Mutating a minibinder against Mini-ribonuclease 3

The target is Mini-ribonuclease 3 from Bacillus cereus.

Target sequence: MIDAKQLNSLALAYMGDAVYEQYIRYHLLQKGKVRPNQLHRLGTSFVSAKAQAKVVYHLLETAFLTEEEEAVLRRGRNANSGTVPKNTDVQTYRHSTAFEALIGYHHLLNNRERLDEIVYKAIAVLEEQEGGTSS

Starting binder sequence: QDDDDNEYKPYFLDKKDKNGKFIGQVEIVQKGNKFLLLKPLIYDKYDKNGEILSMFYIEDYPDSEVSEESKKIYKEMKKIGKEYIEELKNQ

Predicted complex (target, then binder):
Amino acid sequence: MIDAKQLNSLALAYMGDAVYEQYIRYHLLQKGKVRPNQLHRLGTSFVSAKAQAKVVYHLLETAFLTEEEEAVLRRGRNANSGTVPKNTDVQTYRHSTAFEALIGYHHLLNNRERLDEIVYKAIAVLEEQEGGTSS
Amino acid sequence: QDDDDNEYKPYFLDKKDKNGKFIGQVEIVQKGNKFLLLKPLIYDKYDKNGEILSMFYIEDYPDSEVSEESKKIYKEMKKIGKEYIEELKNQ
């Protein structure tokens, strides 16, 4: 049995990448998206590093996560220690690794309900339809 | 309403000591009029050329394992971040 609390953040992200991809693929098929180029284009809008970083910022902004979960994110952001984060692309990648580590963490602990909550929140954030409507 | 108000704008603030050695970084994220100050990253190990080998978050360690120097850097980084947020609010 794998003990997720003892895995390093890169291993968690390795698993989380596949798990999140599975959720997104199912989501797109469930919405009736079946053409190959449509699936590729739409899938990328959910799984890209930029998309995942946006989700991380949202989860932090809204205080959606527990302290334990925020620690998983911090460790994921620092998974490639020894590299000073000098530009936006590097920072985006660090946040995306953190997101995937969080997904892997809950998956390997079999926290299905919380995993669903986080993934559905991520989908909602990325599917939000805006012309900038708010007030 | 401006579409830019729905975008996250990150800012990264580095701090060097008097010898030019990086000692920490803090990230601020702005969305419209709202700001988030992320936990500071502390740099704690360097190679012979002064390049950073290791960095950590104080929150991830027991208090007894964190040096007084690191706690001082943490406070300084949070102060720098809060001051920058105030500058952004006054634009």

All structures and outcomes here are computed predictions, and none has been tested by experiment.

1. Q: The starting binder is our first reference, the design a variant has to beat. Its loop residue Asn6 has no lasting contact with the target. How does predicted affinity change with N6D? A: It falls sharply. The variant cannot be placed on the target with confidence, so there are no contacts to explain the drop.

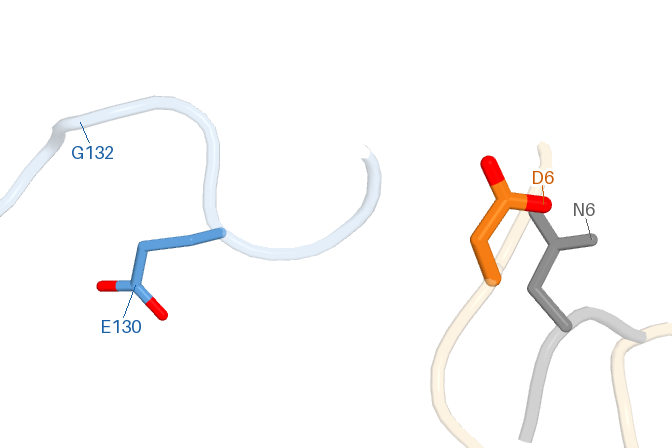
N6D is shown with the old side chain in gray, the new one in orange, and target residues Glu130 and Gly132 in blue. Throughout, dashed lines are the polar contacts of just the one model drawn; the text goes by what most predictions agree on, which may be fewer bonds.

2. Q: Lys39, in a binder loop, lies against target Arg74. Can the K39E variant out-bind the reference in the prediction? A: Yes, it can, and it becomes the new reference. Glu39 stays against Arg74 and forms salt bridges with both it and target Arg77, while binder Glu59 also meets Arg74. The likely reason is that a negative charge now sits where a positive one faced an arginine-rich helix.

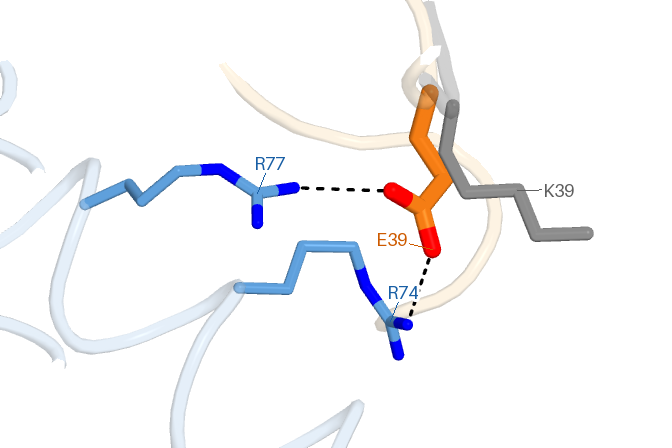
K39E is shown with target Arg74 and Arg77.

3. Q: The binder's loop residue Tyr8 rests against target Lys54, Tyr57, His58 and Glu61, hydrogen bonding to the last two. How does Y8I alter the modelled interaction? A: It is greatly diminished. Ile8 still touches target Tyr57 and His58, and its backbone bonds to target Gln129, but both original hydrogen bonds vanish. Isoleucine probably cannot replace the broad ring and polar hydroxyl along this helix.

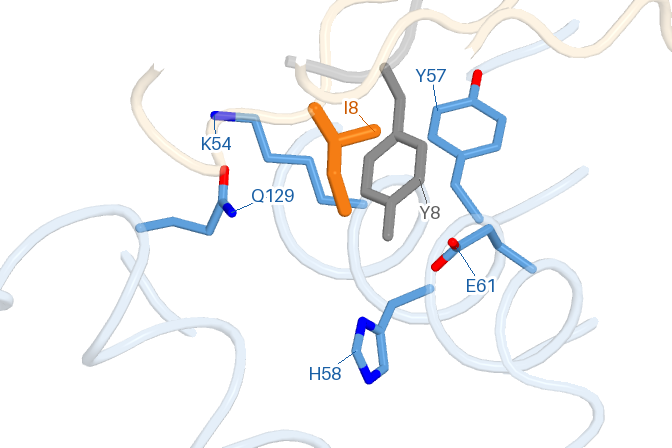
Y8I is shown with target Lys54, Tyr57, His58, Glu61 and Gln129.

4. Q: Asp60, in a binder loop, forms salt bridges with target Arg74 and Arg75. Is D60W predicted to strengthen or weaken binding? A: It is predicted to weaken it substantially. Trp60 leans on Arg75, but both salt bridges are gone. This positive patch seems to value a complementary charge over a large aromatic surface.

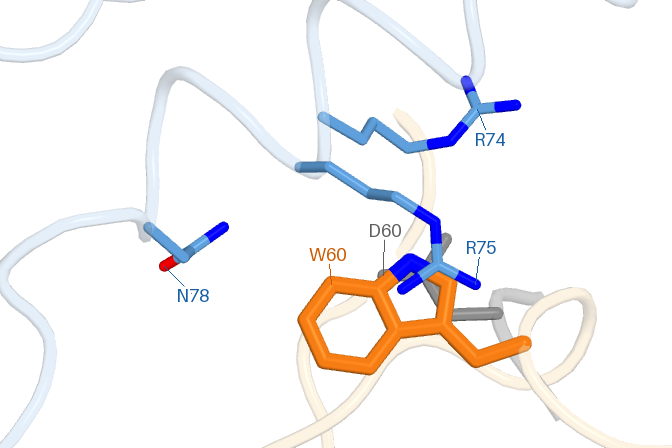
D60W is shown with target Arg74, Arg75 and Asn78.

5. Q: Binder Glu39 pairs with target Arg74 and Arg77. On the binder's fifth strand, Leu53 grazes target Ser81 and Gly82, while Met55 lies along the target loop from Ser81 to Pro85 and bonds through its backbone to target Asn78. What happens to predicted affinity with E39D, L53K and M55F together? A: It falls steeply. Asp39 bridges only to Arg74, Lys53 hardly reaches Gly82, and Phe55 touches Asn78 and the near part of the loop but loses the backbone bond, Val84 and Pro85. Both the shorter acid and the rigid ring may contribute.

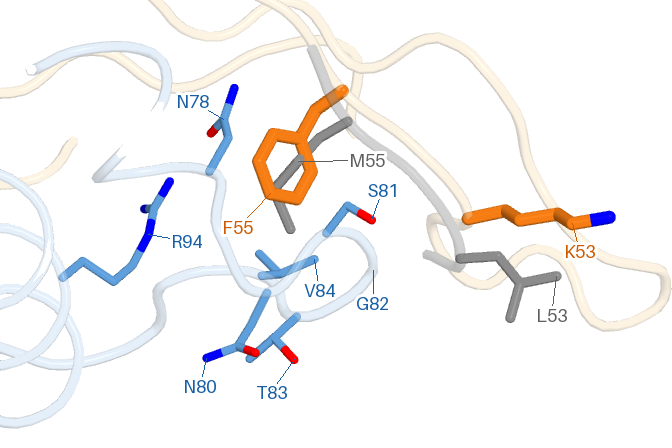
M55F and L53K are shown with target residues including Asn78, Ser81, Gly82 and Thr83.

6. Q: Lys31, on the binder's second strand, forms a salt bridge with target Glu61, while binder Leu53 and Met55 face the target's Ser81 loop. Can a variant with K31H, L53I and M55W be expected to out-bind the reference? A: No, it falls far short. His31 hydrogen bonds to Glu61, and Ile53 meets target Thr83. Trp55 touches target Asn78, Ala79, Val84 and Arg94 and bonds to the Thr83 backbone, but loses the backbone bond to Asn78. Its bulk may unseat the strand, though no mutation is isolated here.

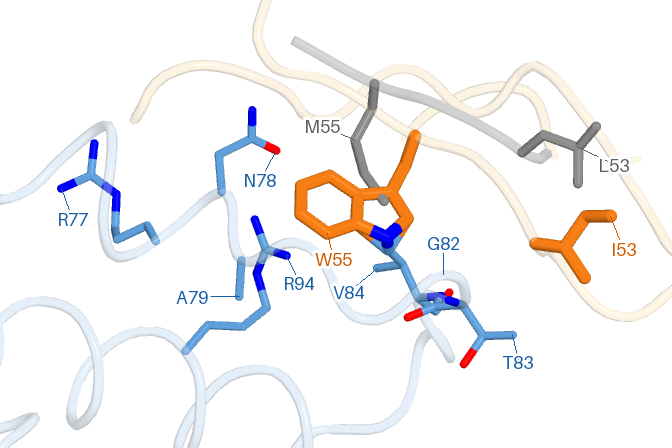
M55W and L53I are shown with target residues including Asn78, Ala79, Thr83, Val84 and Arg94.

7. Q: The binder's own Tyr57, in a loop, touches target Arg74 and Asn78 and hydrogen bonds to target Arg77 and Arg94. Binder Glu39 bridges to Arg74 and Arg77, and binder Leu53 skims the target loop. How do E39F, L53N and Y57D alter the predicted interaction? A: It is much diminished. Phe39 touches Arg74 without any salt bridge, and Asn53 remains marginal. Asp57 gains a salt bridge to Arg74 but gives up the tyrosine's hydrogen bonds. The new charge pairing probably cannot repay those combined losses.

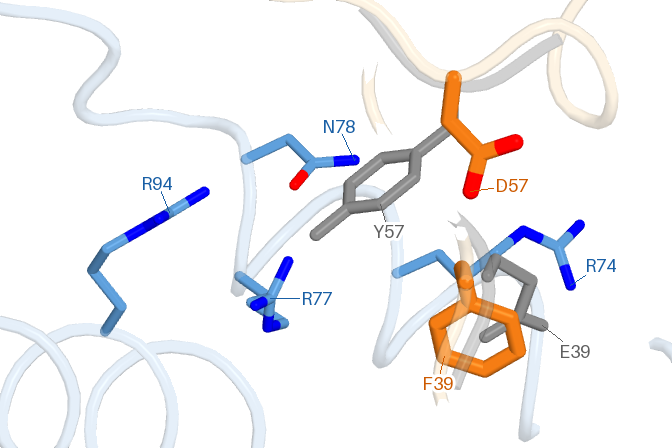
Y57D and E39F are shown with target Arg74, Arg77, Asn78 and Arg94.

8. Q: Gly24 and Ile42, on the binder's second and fourth strands, have no stable target contacts, while binder Lys31 pairs with target Glu61. Are G24A, K31H and I42L together predicted to strengthen or weaken binding? A: They are predicted to strengthen it, and all three join K39E in the reference. His31 rests against Glu61 and hydrogen bonds to it, and binder Phe12 gains contact with target Asn87 and Thr88. Ala24 and Leu42 stay off the interface and might help by settling the binder's fold, but the credit cannot be divided.

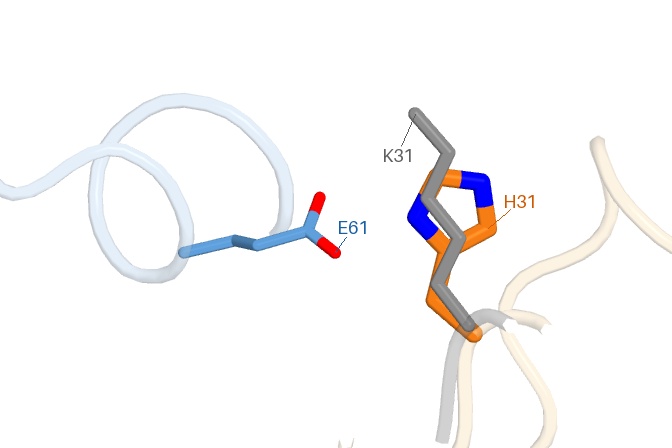
K31H is shown with target Glu61.

9. Q: Leu41, on the binder's fourth strand, sits against target Pro85. How does predicted affinity respond to L41Q? A: It holds about steady, and the reference keeps leucine. Gln41 trades the proline contact for hydrogen bonds to target Asn78 and Arg94, while binder Met55 loses its backbone bond to Asn78. The gains and losses appear to cancel.

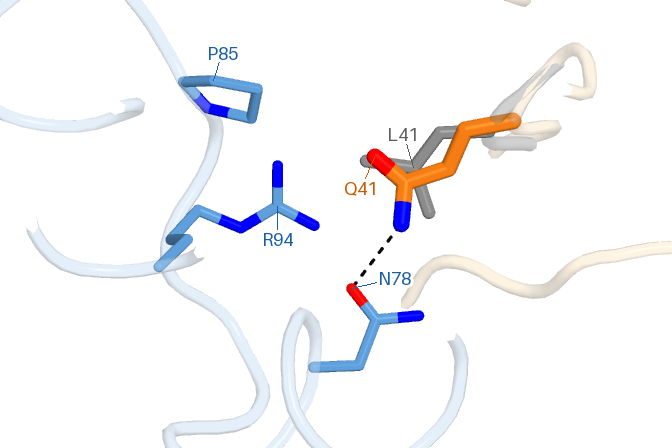
L41Q is shown with target Asn78, Pro85 and Arg94.

10. Q: Binder Leu53 brushes target Ser81 and Gly82, and binder Met55 now touches target Gly82 and Val84, with its backbone bonded to Asn78. Lys78, in the binder's helix, makes no regular target contact. Can L53K, M55F and K78L beat the reference's predicted binding? A: No, the variant falls short. Lys53 barely engages and Leu78 stays clear. Phe55 lies on target Asn78 and Ser81 through Thr83, losing Val84 and the backbone bond, which is a plausible but unisolated cause.

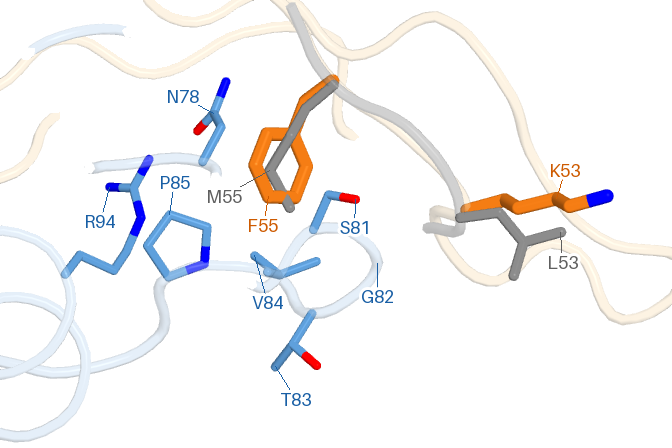
M55F and L53K are shown with target Asn78, Ser81 through Pro85, and Arg94.

11. Q: Binder Met55 offers target Gly82 and Val84 a flexible, nonpolar side chain. How does M55Q alter the computed interaction? A: It leaves the predicted strength essentially unaltered, so methionine stays. Gln55 keeps the backbone bond to target Asn78 and adds hydrogen bonds to that residue and the Gly82 backbone. A similarly slender side chain seems to fit, with the new bonds perhaps just covering the cost of taking an amide out of water.

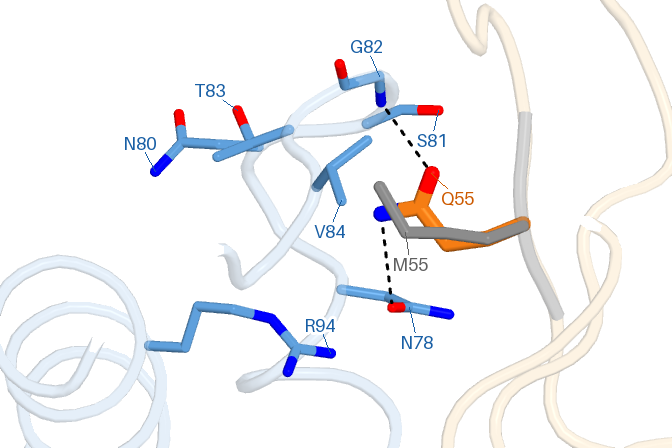
M55Q is shown with target residues including Asn78, Gly82 and Val84.

12. Q: Phe56, on the binder's fifth strand, makes only glancing contact with target Asn78. Is F56T predicted to strengthen or weaken binding? A: It is predicted to weaken it greatly. Thr56 touches Asn78 just as lightly, so its own contacts do not explain the result. Binder Phe12 and Gln25 lose some packing on the target, hinting that the ring may support the binder's shape.

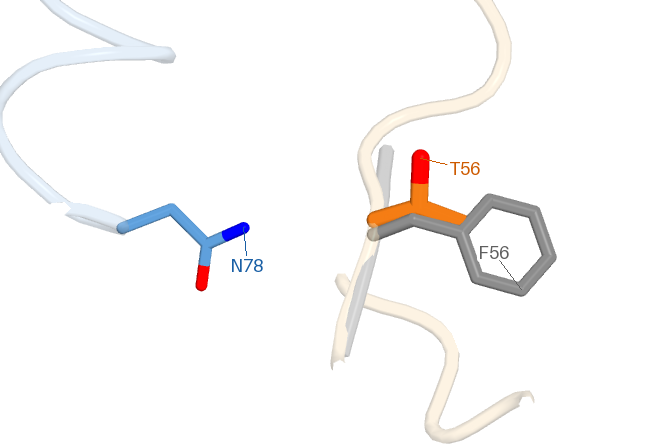
F56T is shown with target Asn78.

13. Q: Glu27, on the binder's second strand, hydrogen bonds to target Tyr57, Gln91 and His95. What does E27N do to predicted affinity? A: It drops a long way. Asn27 bonds to target Asp89 and Gln91, and the binder shifts on the target, with its Gln25 losing hold of target Pro85. The shorter, neutral side chain probably cannot reach the partners that helped set the original position.

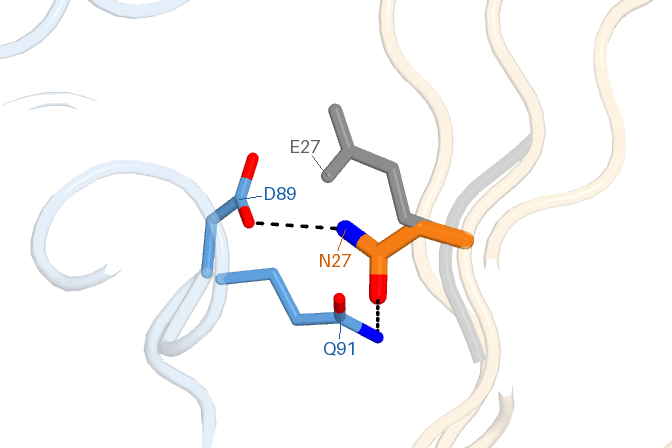
E27N is shown with target Asp89 and Gln91, with the old binder overlaid on the new pose.

14. Q: Binder Glu39 still bridges to target Arg74 and Arg77, though it lies near the like-charged target Glu70. Binder Leu53 and Met55 still face the target loop around Gly82. Can E39D, L53K and M55F improve predicted binding when made on the current reference? A: No, the variant comes up short. Asp39 again loses Arg77, and Lys53 stays peripheral. Phe55 loses target Val84 but keeps its backbone bond to target Asn78, so breaking that bond cannot be the whole explanation for this combination.

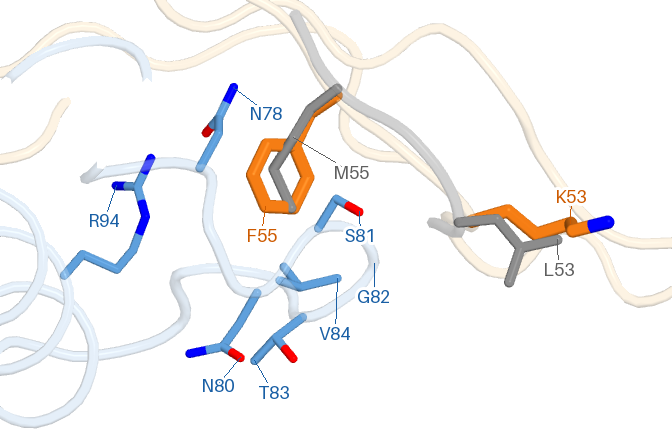
M55F and L53K are shown with target Asn78, Asn80 through Val84, and Arg94.

15. Q: Binder Met55 contacts target Gly82 and Val84 and bonds to target Asn78. How does M55F alone alter the modelled interaction? A: It is strongly diminished. Phe55 retains the backbone bond and touches target Asn78, Ser81, Val84 and Arg94, but binder Gln25 comes away from target Pro85. This isolates phenylalanine as unfavorable. Since glutamine is tolerated, the likely problem is the ring's bulk and stiffness.

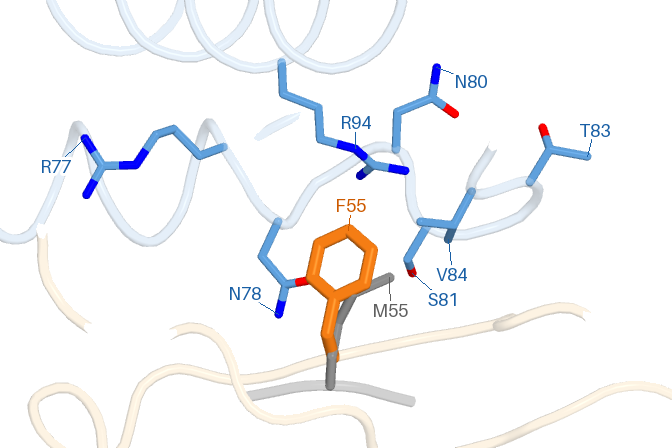
M55F is shown with target residues including Asn78, Ser81, Val84 and Arg94.

16. Q: Lys34, on the binder's third strand, forms a salt bridge with target Glu61. Is K34Y predicted to strengthen or weaken binding? A: Neither; predicted binding stays about the same, and lysine is kept. Tyr34 lies against Glu61 instead. The salt bridge may be worth little, or the ring's contact may make up for it.

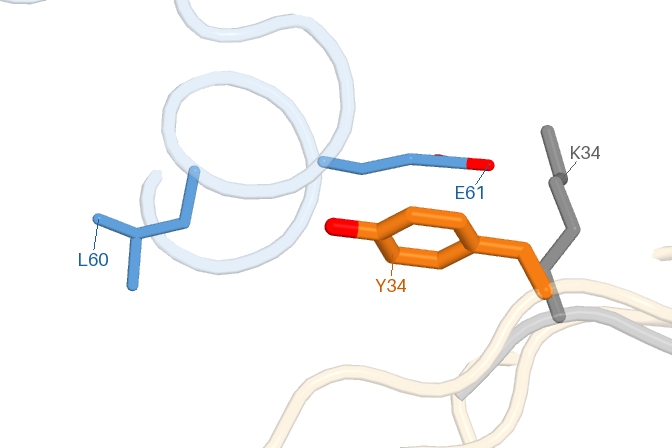
K34Y is shown with target Leu60 and Glu61.

17. Q: Phe12, on the binder's first strand, touches target Asn87, Thr88 and Gln91. How does predicted affinity change with F12V? A: It rises slightly, and the variant becomes the reference. Val12 touches only Gln91, but binder Pro10 now meets Thr88 and binder Gln25 bonds to Gln91. Binder Glu27 loses its bond to Gln91 and settles against target His95. A smaller side chain may let its neighbors fit a little better.

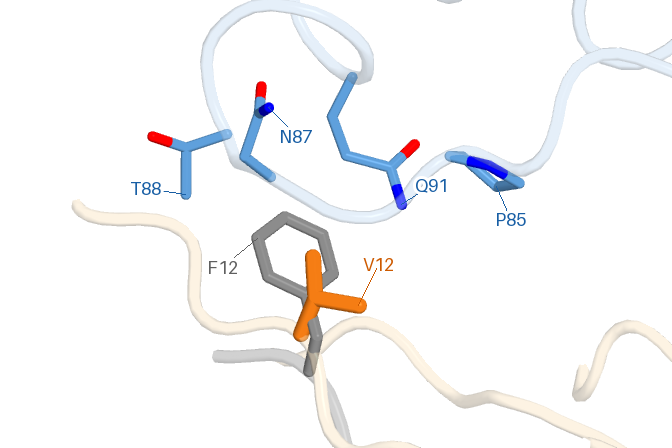
F12V is shown with target Pro85, Asn87, Thr88 and Gln91.

The best design overall carries F12V, G24A, K31H, K39E and I42L. It is predicted to bind far better than the starting binder, and its interface is modelled with confidence.

Final binder sequence: QDDDDNEYKPYVLDKKDKNGKFIAQVEIVQHGNKFLLLEPLLYDKYDKNGEILSMFYIEDYPDSEVSEESKKIYKEMKKIGKEYIEELKNQ

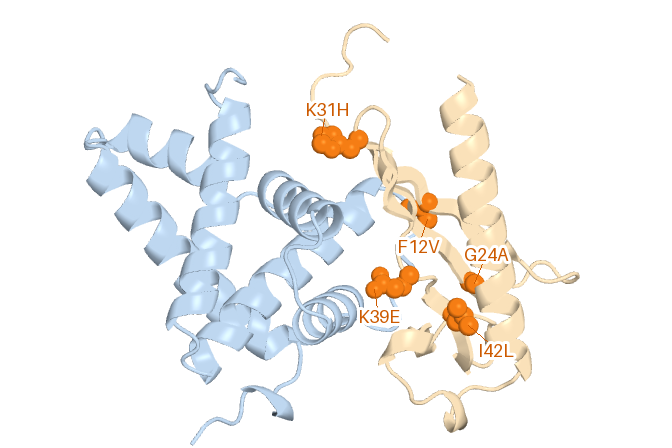
The final complex is shown with the target in pale blue, the binder in pale orange, and side chains that differ from the start as orange spheres.

So what does this target want from a binder? The predictions favor acidic side chains facing its helix of Arg74, Arg75 and Arg77. Glutamate at binder position 39 reaches both Arg74 and Arg77, whereas aspartate reaches only Arg74. Binder Asp60 adds charge pairing, and binder Tyr57 supplies a ring and hydrogen bonds to the same region.

Along the target helix from Lys54 to Glu61, the predictions favor tyrosine at binder position 8, accompanied by nonpolar Val29 and Leu36 and the hydrogen bonding His31. Binder position 27 appears to need glutamate to link target Tyr57 and His95. Beside the target's Ser81 to Pro85 loop, binder position 55 does best with a slender, flexible side chain such as methionine or glutamine. Valine has a small edge over phenylalanine at binder position 12, and positions 34 and 41 have some latitude.

In the binder, the predictions argue against aromatic rings at 55 or 60, a positive charge at 39, and trimming Tyr8 or Glu27. They also favor keeping Asn6 and Phe56, since a residue with little or no target contact can still be costly to change.